Mutating a nanobody against an archaeal ArsR-type protein

The target is an HTH arsR-type domain-containing protein from Archaea.

Target sequence: MAIIGSAKKELLEAIGREPSHGYELSERVGISKSSVYDHLGDLFESDLVKFKKRGRRKVYELTDKGEKLLEALE

Starting nanobody, numbered sequentially along the chain: QVQLVESGGGLVQAGGSLRLSCAASGRTDGVYLRGWFRQAPGKEREFVAAIKKITGATYYADSVKGRFTISRDNAKNTVYLQMNSLKPEDTAVYYCAAIDLSAGLSPGDDLFDYWGQGTQVTVSS

The two are predicted to dock like this:
Amino acid sequence: MAIIGSAKKELLEAIGREPSHGYELSERVGISKSSVYDHLGDLFESDLVKFKKRGRRKVYELTDKGEKLLEALE
Amino acid sequence: QVQLVESGGGLVQAGGSLRLSCAASGRTDGVYLRGWFRQAPGKEREFVAAIKKITGATYYADSVKGRFTISRDNAKNTVYLQMNSLKPEDTAVYYCAAIDLSAGLSPGDDLFDYWGQGTQVTVSS
């Protein structure tokens, strides 16, 4: 059932509440920026998150798959 | 920074094949998507193909599906584009590109963070 670590789950939850860039996610989840981007890489590879550019920053949001996974983990 | 260098372009007759290579160097650990674009004279640059680094998931423009294959060799930091059944309309400069998820600054509205210099592909009829 749990196919995702707690940090990745917390990131999915944070992104699901509000699309965010990596800097905001580091503060909201309480992990280093480098760890956020490592986890985002895995989430992106699994098609759980996507991004759009807003100005000069990448803003992350859940894919449909990411939303469904988060619902299943609640 | 990441540097991308294309190779393998050239002149080929219609129906022929070419294989393009894109070697990446520098700090590549944040690069999770690599792709190819092309631009013919007087036309807009268009997407050709992309591949995810870890999963290997691939994406193709409709105009090249079934004829082109993107692949990667993660050990060599190299992405390939095998182009088969080439047509004169495939004539263009082909650019490789990459998305770095850890890049905090990016120019303009471009989704891809790094671009190569391009390699010419010419398909004669």
């Amino acid at each position: 059932m749990a196919i995702i670590g707690s940090a990745k789950k917390e990131l999915l939850e944070a992104i699901g509440r509000e699309p965010s860039h990596g800097y905001e996610l580091s503060e909201r989840v309480g992990i280093s920026k480098s760890s956020v981007y490592d986890h985002l890489g895995d989430l992106f590879e699994s098609d759980l998150v996507k991004f759009k550019k807003r100005g000069r920053r990448k803003v992350y949001e859940l894919t449909d798959k990411g939303e469904k996974l988060l619902e299943a983990l609640e | 920074q990441v540097q991308l260098v294309e190779s393998g372009g050239g002149l080929v007759q219609a129906g022929g094949s070419l294989r393009l290579s894109c070697a990446a160097s520098g700090r590549t650990d944040g690069v999770y998507l690599r792709g190819w674009f092309r631009q013919a004279p007087g036309k807009e640059r268009e997407f050709v193909a992309a591949i995810k680094k870890i999963t290997g998931a691939t994406y193709y423009a409709d105009s090249v599906k079934g004829r082109f294959t993107i692949s990667r060799d993660n050990a060599k930091n190299t992405v390939y584009l095998q182009m088969n059944s080439l047509k004169p309309e495939d004539t263009a400069v082909y650019y490789c590109a990459a998305i770095d998820l850890s890049a905090g600054l990016s120019p303009g509205d471009d989704l891809f963070d790094y671009w190569g210099q391009g390699t010419q592909v010419t398909v004669s009829s």

Every structure and outcome here is a computer prediction, and none is a laboratory measurement.

1. What happens when p.Asp113Trp puts a large aromatic ring in place of an acid in the nanobody's CDR3 loop? The starting design has no reliable placement on the target, so Asp113 has no known partner. Prediction: The modelled interaction gets weaker. The mutant cannot be placed reliably either, which leaves no contacts to explain the loss.

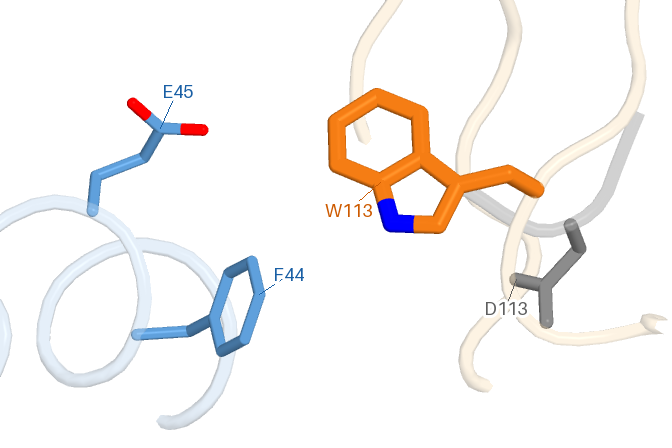
Close-up of p.Asp113Trp by target Phe44 and Glu45, with the old binder laid onto the new pose, the old side chain gray, the new one orange and target residues blue. Dashes in these pictures mark polar contacts in a single prediction; the text counts only contacts that most of the models share.

2. What about removing two other CDR3 acids, with p.Asp100Tyr/p.Asp110Gly? Neither aspartate has contacts that can be assigned. Prediction: The effect is negative relative to the starting design. The pose stays uncertain, and the two mutations cannot be judged separately.

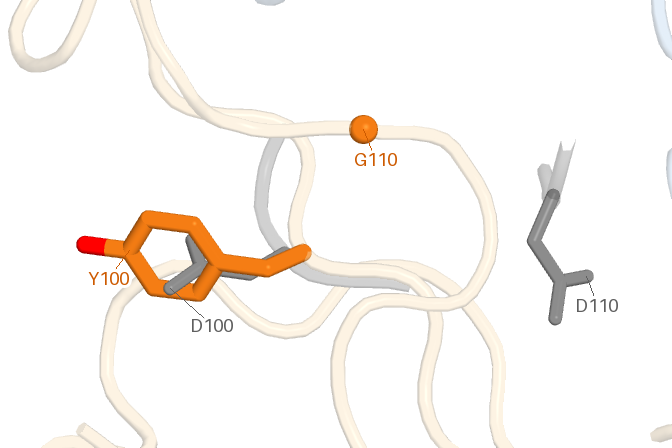
Close-up of p.Asp100Tyr/p.Asp110Gly, with the old binder laid onto the new pose and no target residue near enough to draw.

3. How does a conservative swap in CDR1, p.Arg34Lys, fare? It preserves the positive charge of Arg34, whose partners on the target, if any, are unknown. Prediction: The modelled interaction weakens. Lysine offers fewer hydrogen-bonding options than arginine, but without a trustworthy pose the cause remains open.

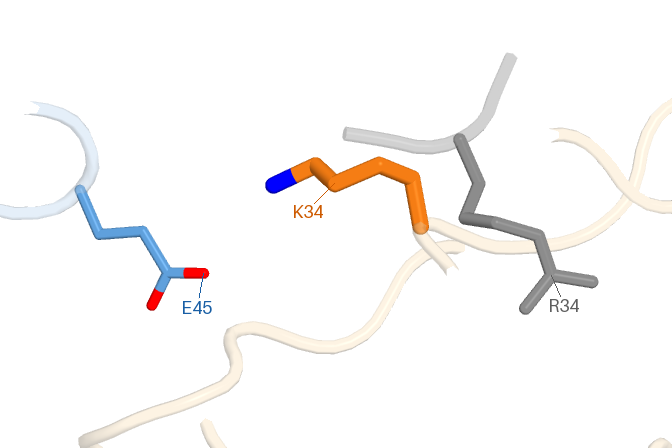
The site of p.Arg34Lys, shown with target Glu45.

4. Does CDR3 position 113 suit a branched aliphatic side chain, as in p.Asp113Ile? The original aspartate still has no defined contact. Prediction: The effect is negative, and no dependable pose emerges. Two different hydrophobic residues now do worse than aspartate, which suggests a preference for a polar or charged group here.

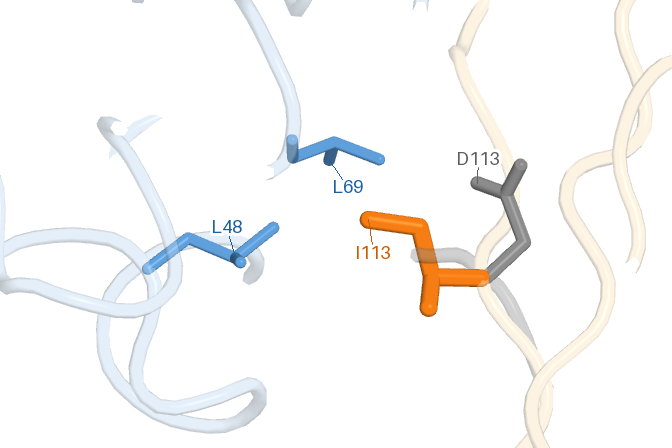
A view of p.Asp113Ile near target Leu48 and Leu69, with the old binder laid onto the new pose.

5. What if Asp100 alone becomes aromatic, through p.Asp100Phe? What this CDR3 acid touches in the starting design is unknown. Prediction: A weaker modelled interaction results. This time the loss belongs to position 100, although the unsettled pose offers no structural reason.

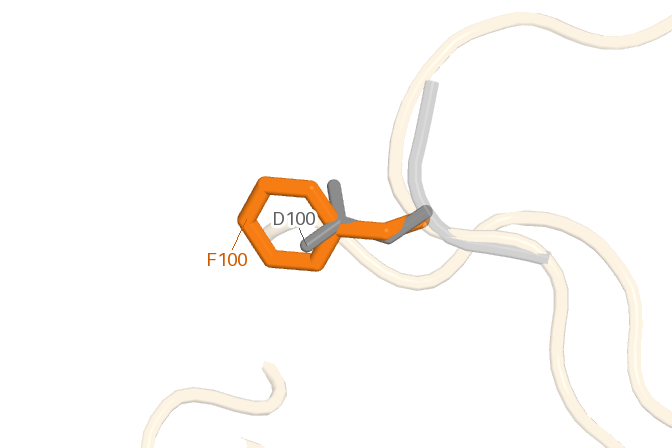
The site of p.Asp100Phe, with no target residue close enough to draw.

6. What follows from p.Leu33Pro/p.Leu111Ile, which restricts the CDR1 backbone and moves a side-chain branch in CDR3? Neither leucine has an established partner. Prediction: The effect is negative, so the starting nanobody remains the best design so far. The placement is again too uncertain to explain the result, and either mutation could be responsible.

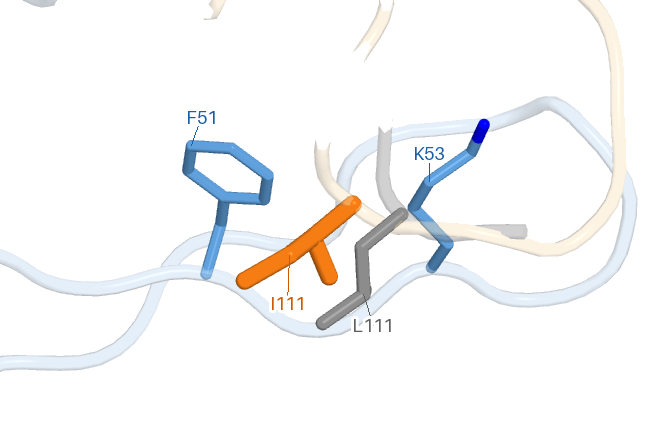
The p.Leu111Ile mutation, shown with target Phe51 and Lys53.

7. How does the nanobody respond to p.Gly30Trp/p.Leu111Glu, adding a ring to CDR1 and an acid to CDR3? No contacts can be assigned to either old residue. Prediction: The modelled interaction gets much stronger, and a well-defined pose appears. Binder Trp30 lies against target Ser34 and Tyr37 and hydrogen-bonds to target Asp38, while binder Glu111 only grazes target Phe51. Tryptophan plausibly anchors the loop on this helix, offering both a broad face for packing and an NH for the acid. The mutations are not tested apart, however, so neither can take the credit alone. Both are carried forward.

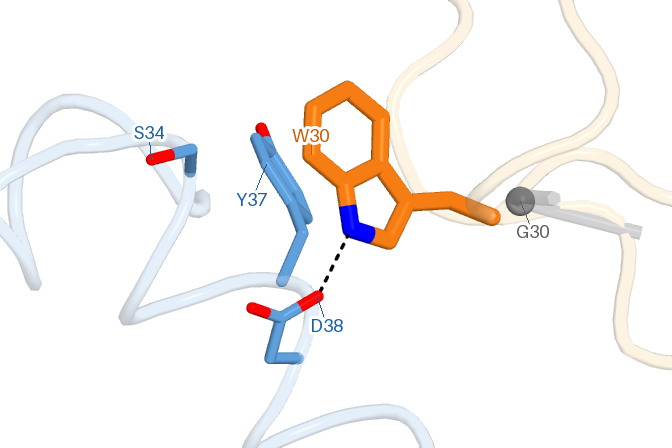
The p.Gly30Trp mutation beside target Ser34, Tyr37 and Asp38.

8. What does trimming a CDR3 side chain with p.Leu105Ala do? In the best design so far, Leu105 makes a backbone-to-backbone hydrogen bond with target Arg56. Prediction: The effect is positive, and the mutation is kept. Ala105 retains that bond and also nestles against target Lys53, Arg56 and Arg57. The smaller side chain probably lets CDR3 sit closer to this turn between target strands.

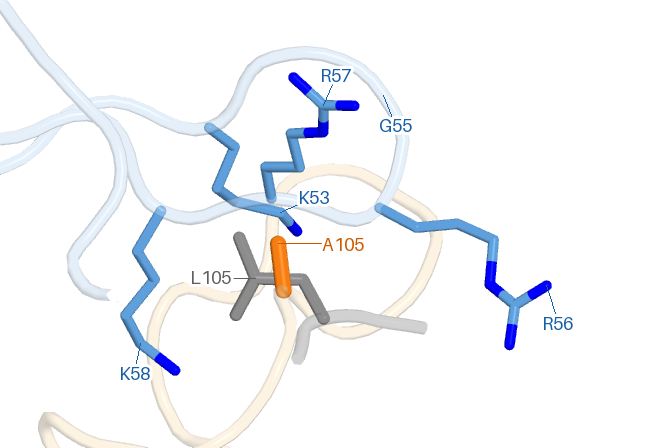
Close-up of p.Leu105Ala among target Lys53, Gly55, Arg56, Arg57 and Lys58.

9. Does a longer, charged side chain matter in p.Ser102Glu? Ser102, in CDR3, rests against target Tyr37. Prediction: The modelled interaction is about the same, so serine stays. Glu102 keeps the Tyr37 contact and adds a hydrogen bond to target Tyr23. The cost of ordering and partly desolvating glutamate may cancel what that bond provides.

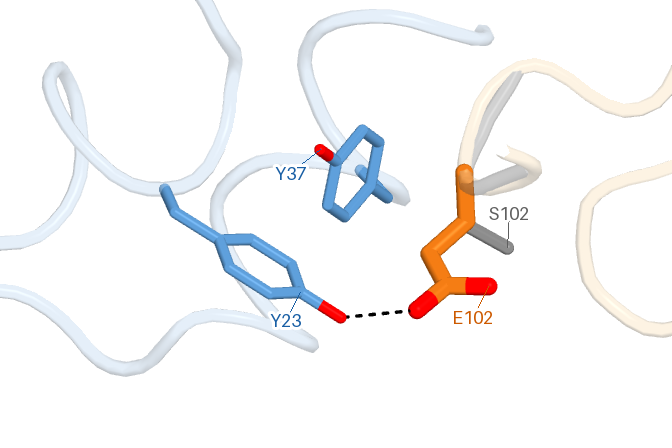
The site of p.Ser102Glu, with target Tyr23 and Tyr37.

10. What comes of two size-preserving CDR3 swaps, p.Leu101Ile/p.Asp113Asn? Leu101 packs against target Leu40, Phe44, Phe51 and Tyr60 and has a backbone hydrogen bond to that tyrosine. Asp113 forms a salt bridge with target Lys58. Prediction: The effect is strongly negative, and the mutant has no reliable pose. Isoleucine's branch near the backbone may fit the hydrophobic patch poorly, and neutral asparagine cannot form a salt bridge. Either or both could account for the loss.

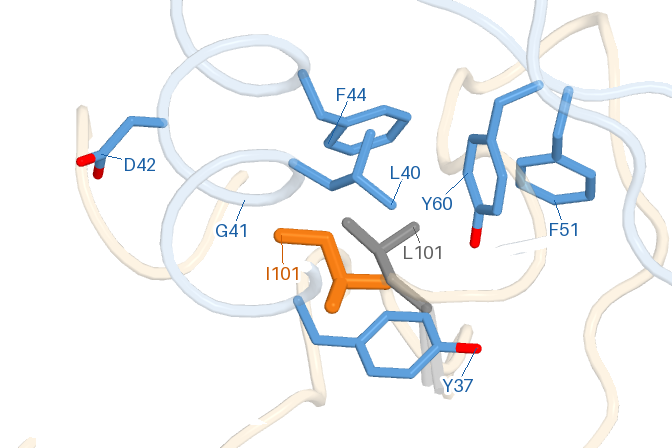
The p.Leu101Ile mutation, laid onto the earlier design's pose, with target residues including Leu40, Phe44, Phe51 and Tyr60.

11. How does a positive charge fare in CDR2, with p.Ile54Arg? Ile54 leans on target Glu45 and makes a backbone hydrogen bond to it. Prediction: The modelled interaction gets weaker, and isoleucine stays. Arg54 preserves both contacts and adds a salt bridge to target Asp42, but binder Lys52 loses its packing against target Phe44. The new ion pair may be worth too little to offset a disturbance of the loop.

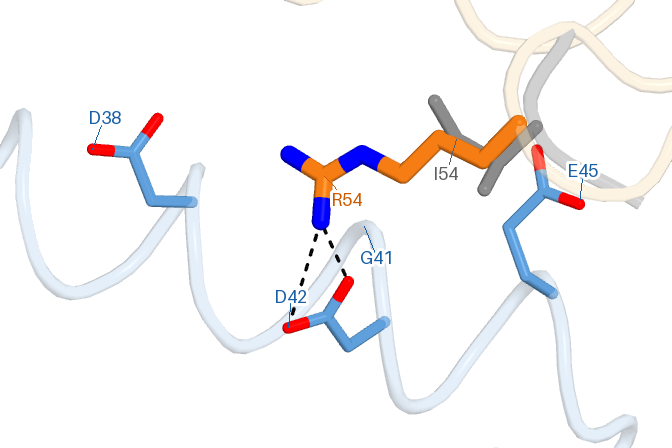
Close-up of p.Ile54Arg with target Asp38, Gly41, Asp42 and Glu45.

12. How does a positive charge fare in CDR1, with p.Tyr32Arg? Tyr32 lies against target Gly41, Phe44 and Glu45. Prediction: The modelled interaction strengthens, making this the best design so far. Arg32 touches the same three residues, hydrogen-bonds to the backbone of target Gly41 and forms salt bridges with target Asp42 and Glu45. Binder Leu101 loses contact with target Leu40. Arginine seems to suit this acidic helix because its long stem preserves the packing while its tip pairs with the charges.

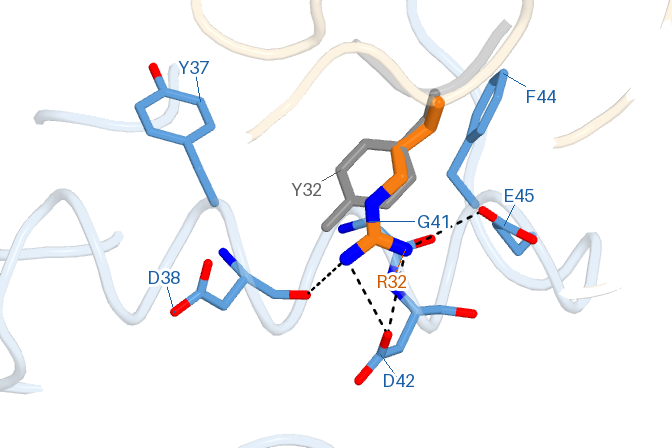
Close-up of p.Tyr32Arg with target Tyr37, Asp38, Gly41, Asp42, Phe44 and Glu45.

13. With Arg32 in place, what does p.Ile54Arg do? Ile54 still meets target Glu45 through packing and a backbone hydrogen bond. Prediction: The effect is neutral, and the mutation is not kept. Arg54 holds the backbone bond and pairs with target Asp42, but no longer packs against Glu45. Binder Lys53 also loses its backbone hydrogen bond to target Glu45. In both backgrounds, the added salt bridge appears to come at the expense of other CDR2 contacts.

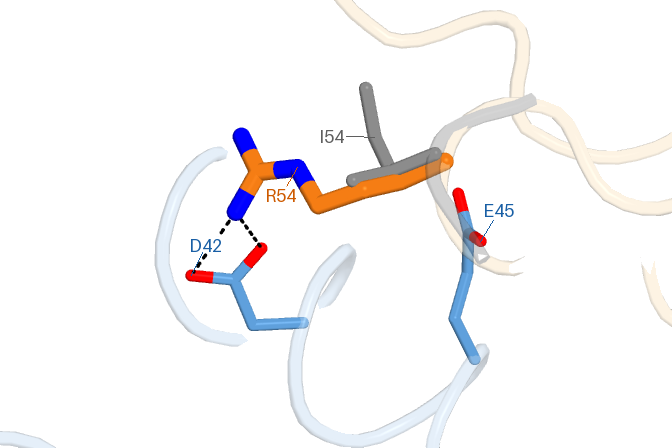
The p.Ile54Arg mutation beside target Asp42 and Glu45.

14. Does lengthening a CDR3 acid with p.Asp109Glu make a difference? Asp109 only brushes target Lys53. Prediction: The modelled interaction is essentially unchanged, so aspartate remains. Glu109 is just as peripheral. Binder Ser106 gains a hydrogen bond to target Lys53, without evident benefit.

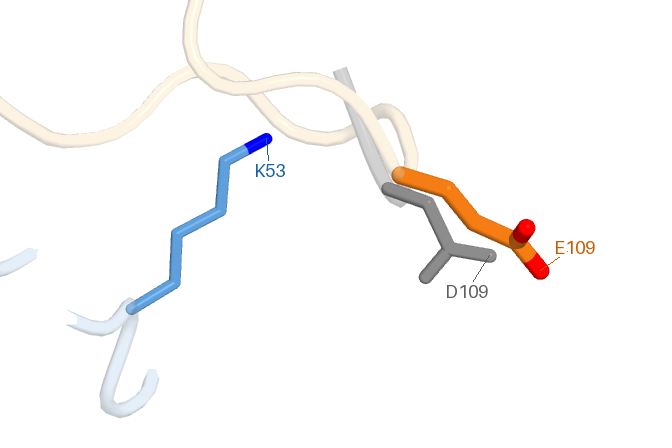
The site of p.Asp109Glu, with target Lys53.

15. What if the branch point moves at CDR2 position 54, through p.Ile54Leu? Ile54 has its packing contact and backbone hydrogen bond with target Glu45. Prediction: There is no appreciable effect, and isoleucine is retained. Leu54 reproduces both contacts, suggesting that the exact shape of this aliphatic side chain matters little.

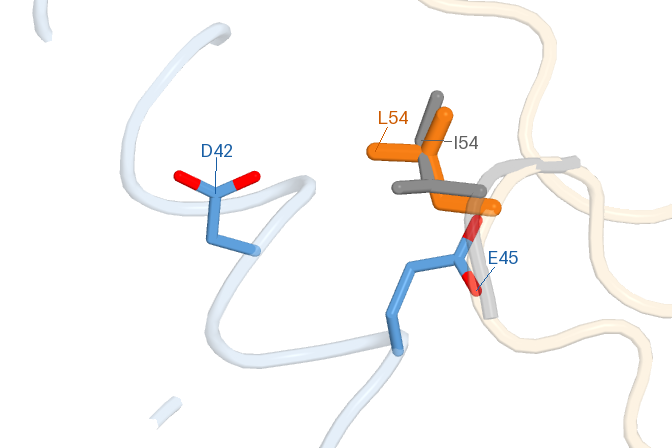
A view of p.Ile54Leu with target Asp42 and Glu45.

16. How does CDR3 take p.Asp109Pro, which removes a charge and constrains the backbone? Asp109 makes only glancing contact with target Lys53. Prediction: The effect is neutral, and proline is not adopted. Pro109 likewise skims that lysine, so the acid here probably contributes little.

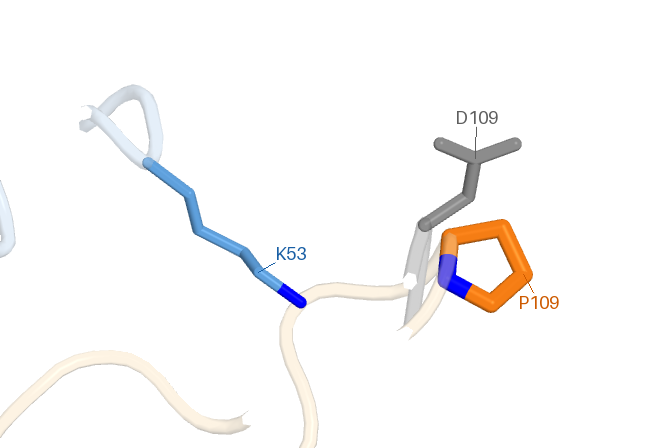
Close-up of p.Asp109Pro near target Lys53.

17. What does the CDR3 pair p.Asp109Glu/p.Phe112Tyr do? Asp109 sits at the fringe of target Lys53, and Phe112 has no consistent target contact. Prediction: The modelled interaction holds about level, and neither mutation is carried forward. Binder Lys52 gains a hydrogen bond to the backbone of target Glu45. Glu109 and Tyr112 engage the target no more than their predecessors, which likely explains the lack of change.

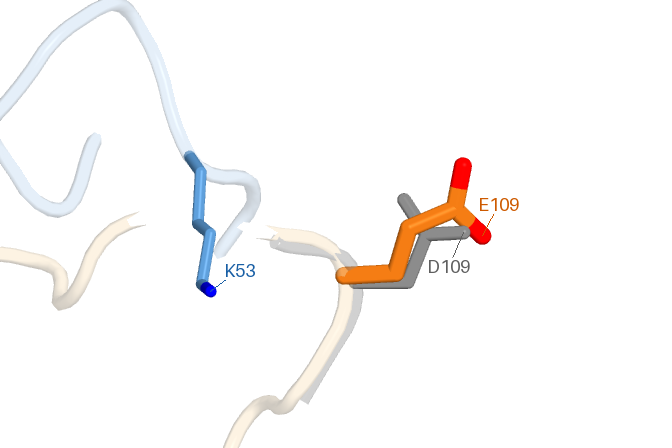
The p.Asp109Glu mutation of this pair, shown with target Lys53.

18. What happens with two neighbouring aromatics in CDR3, p.Leu101Phe/p.Ser102Trp? Leu101 packs against target Phe44 and Phe51 and has a backbone hydrogen bond to target Tyr60, while Ser102 touches target Tyr37. Prediction: The modelled interaction gets much weaker. Phe101 contacts target Leu40, Gly41, Phe44, Phe51 and Tyr60 but lacks the backbone bond. Trp102 reaches target Lys33, Ser34 and Tyr37, and binder Pro107 now meets target Arg56. Meanwhile, binder Arg32 loses its bond to target Gly41 and its packing against target Phe44, and binder Lys53 loses its backbone bond to target Glu45. The bulk of one or both rings probably pushes the other loops out of position, despite the wider packing.

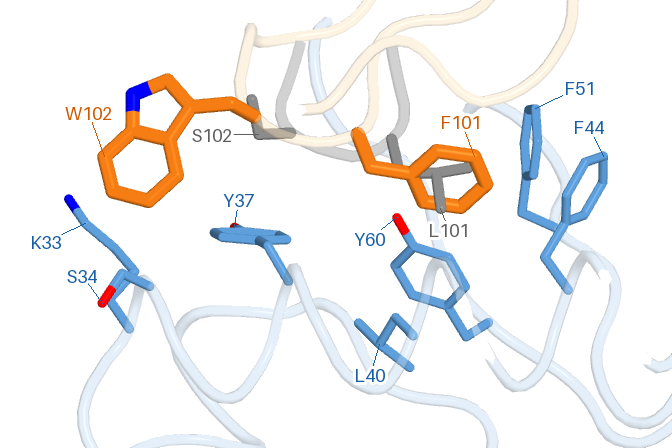
Close-up of p.Leu101Phe/p.Ser102Trp with target Lys33, Ser34, Tyr37, Leu40, Phe44, Phe51 and Tyr60.

19. What does removing a CDR3 side chain with p.Leu101Gly do? Leu101 rests on target Phe44 and Phe51, with a backbone hydrogen bond to target Tyr60. Prediction: The effect is large and negative, and the nanobody can no longer be placed with confidence. This mutant isolates position 101. Glycine likely gives up the hydrophobic packing and also loosens the loop.

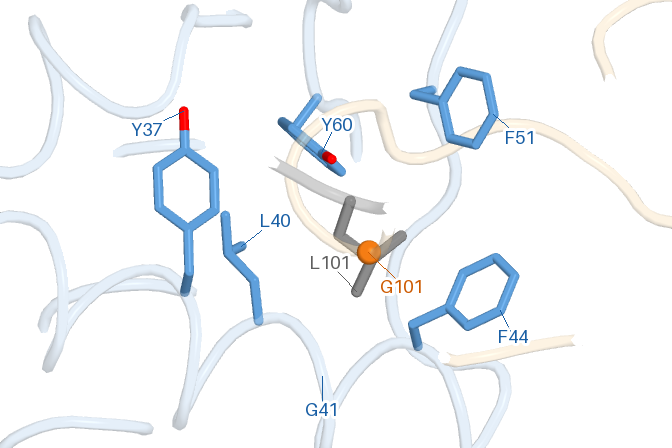
The p.Leu101Gly mutant, laid onto the earlier design's pose, with target Tyr37, Leu40, Gly41, Phe44, Phe51 and Tyr60.

The best design overall is mutant 12, which carries p.Gly30Trp/p.Tyr32Arg/p.Leu105Ala/p.Leu111Glu. Its interface is confidently predicted, and its modelled interaction is much stronger than that of the starting nanobody.

Final sequence: QVQLVESGGGLVQAGGSLRLSCAASGRTDWVRLRGWFRQAPGKEREFVAAIKKITGATYYADSVKGRFTISRDNAKNTVYLQMNSLKPEDTAVYYCAAIDLSAGASPGDDEFDYWGQGTQVTVSS

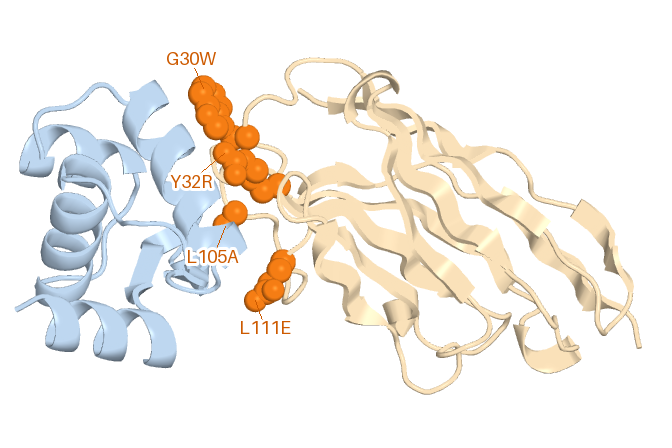
The whole final complex, with the target pale blue, the binder pale orange and the side chains that differ from the start as orange spheres.

So what does this target want from a binder? Along the target helix from Ser34 to Glu45, the predictions favor CDR1 side chains that combine packing with polar bonds. Arginine at binder position 32 pairs with target Asp42 and Glu45. Tryptophan at 30 covers target Tyr37 and bonds to Asp38, although its benefit is seen only together with binder Glu111, which rests on target Phe51 in the final model. CDR2 holds target Glu45 largely through backbone hydrogen bonds, and binder Lys52 pairs with target Asp47.

In CDR3, the predictions favor leucine at 101 against target Phe44 and Phe51, and a small alanine at 105 beside target Arg56. They also support keeping binder Asp100 and Asp113, which meet target Lys58 through a backbone hydrogen bond and a salt bridge respectively, though the single mutations at those positions come from designs without a reliable pose.

The substitutions tried at binder positions 109 and 112 bring no predicted gain, nor do leucine at 54 and glutamate at 102. The predictions argue against stripping the side chain from 101, placing large aromatics at both 101 and 102, or combining isoleucine at 101 with asparagine at 113. They also give no reward for an extra salt bridge from position 54 when it displaces contacts that CDR2 already makes.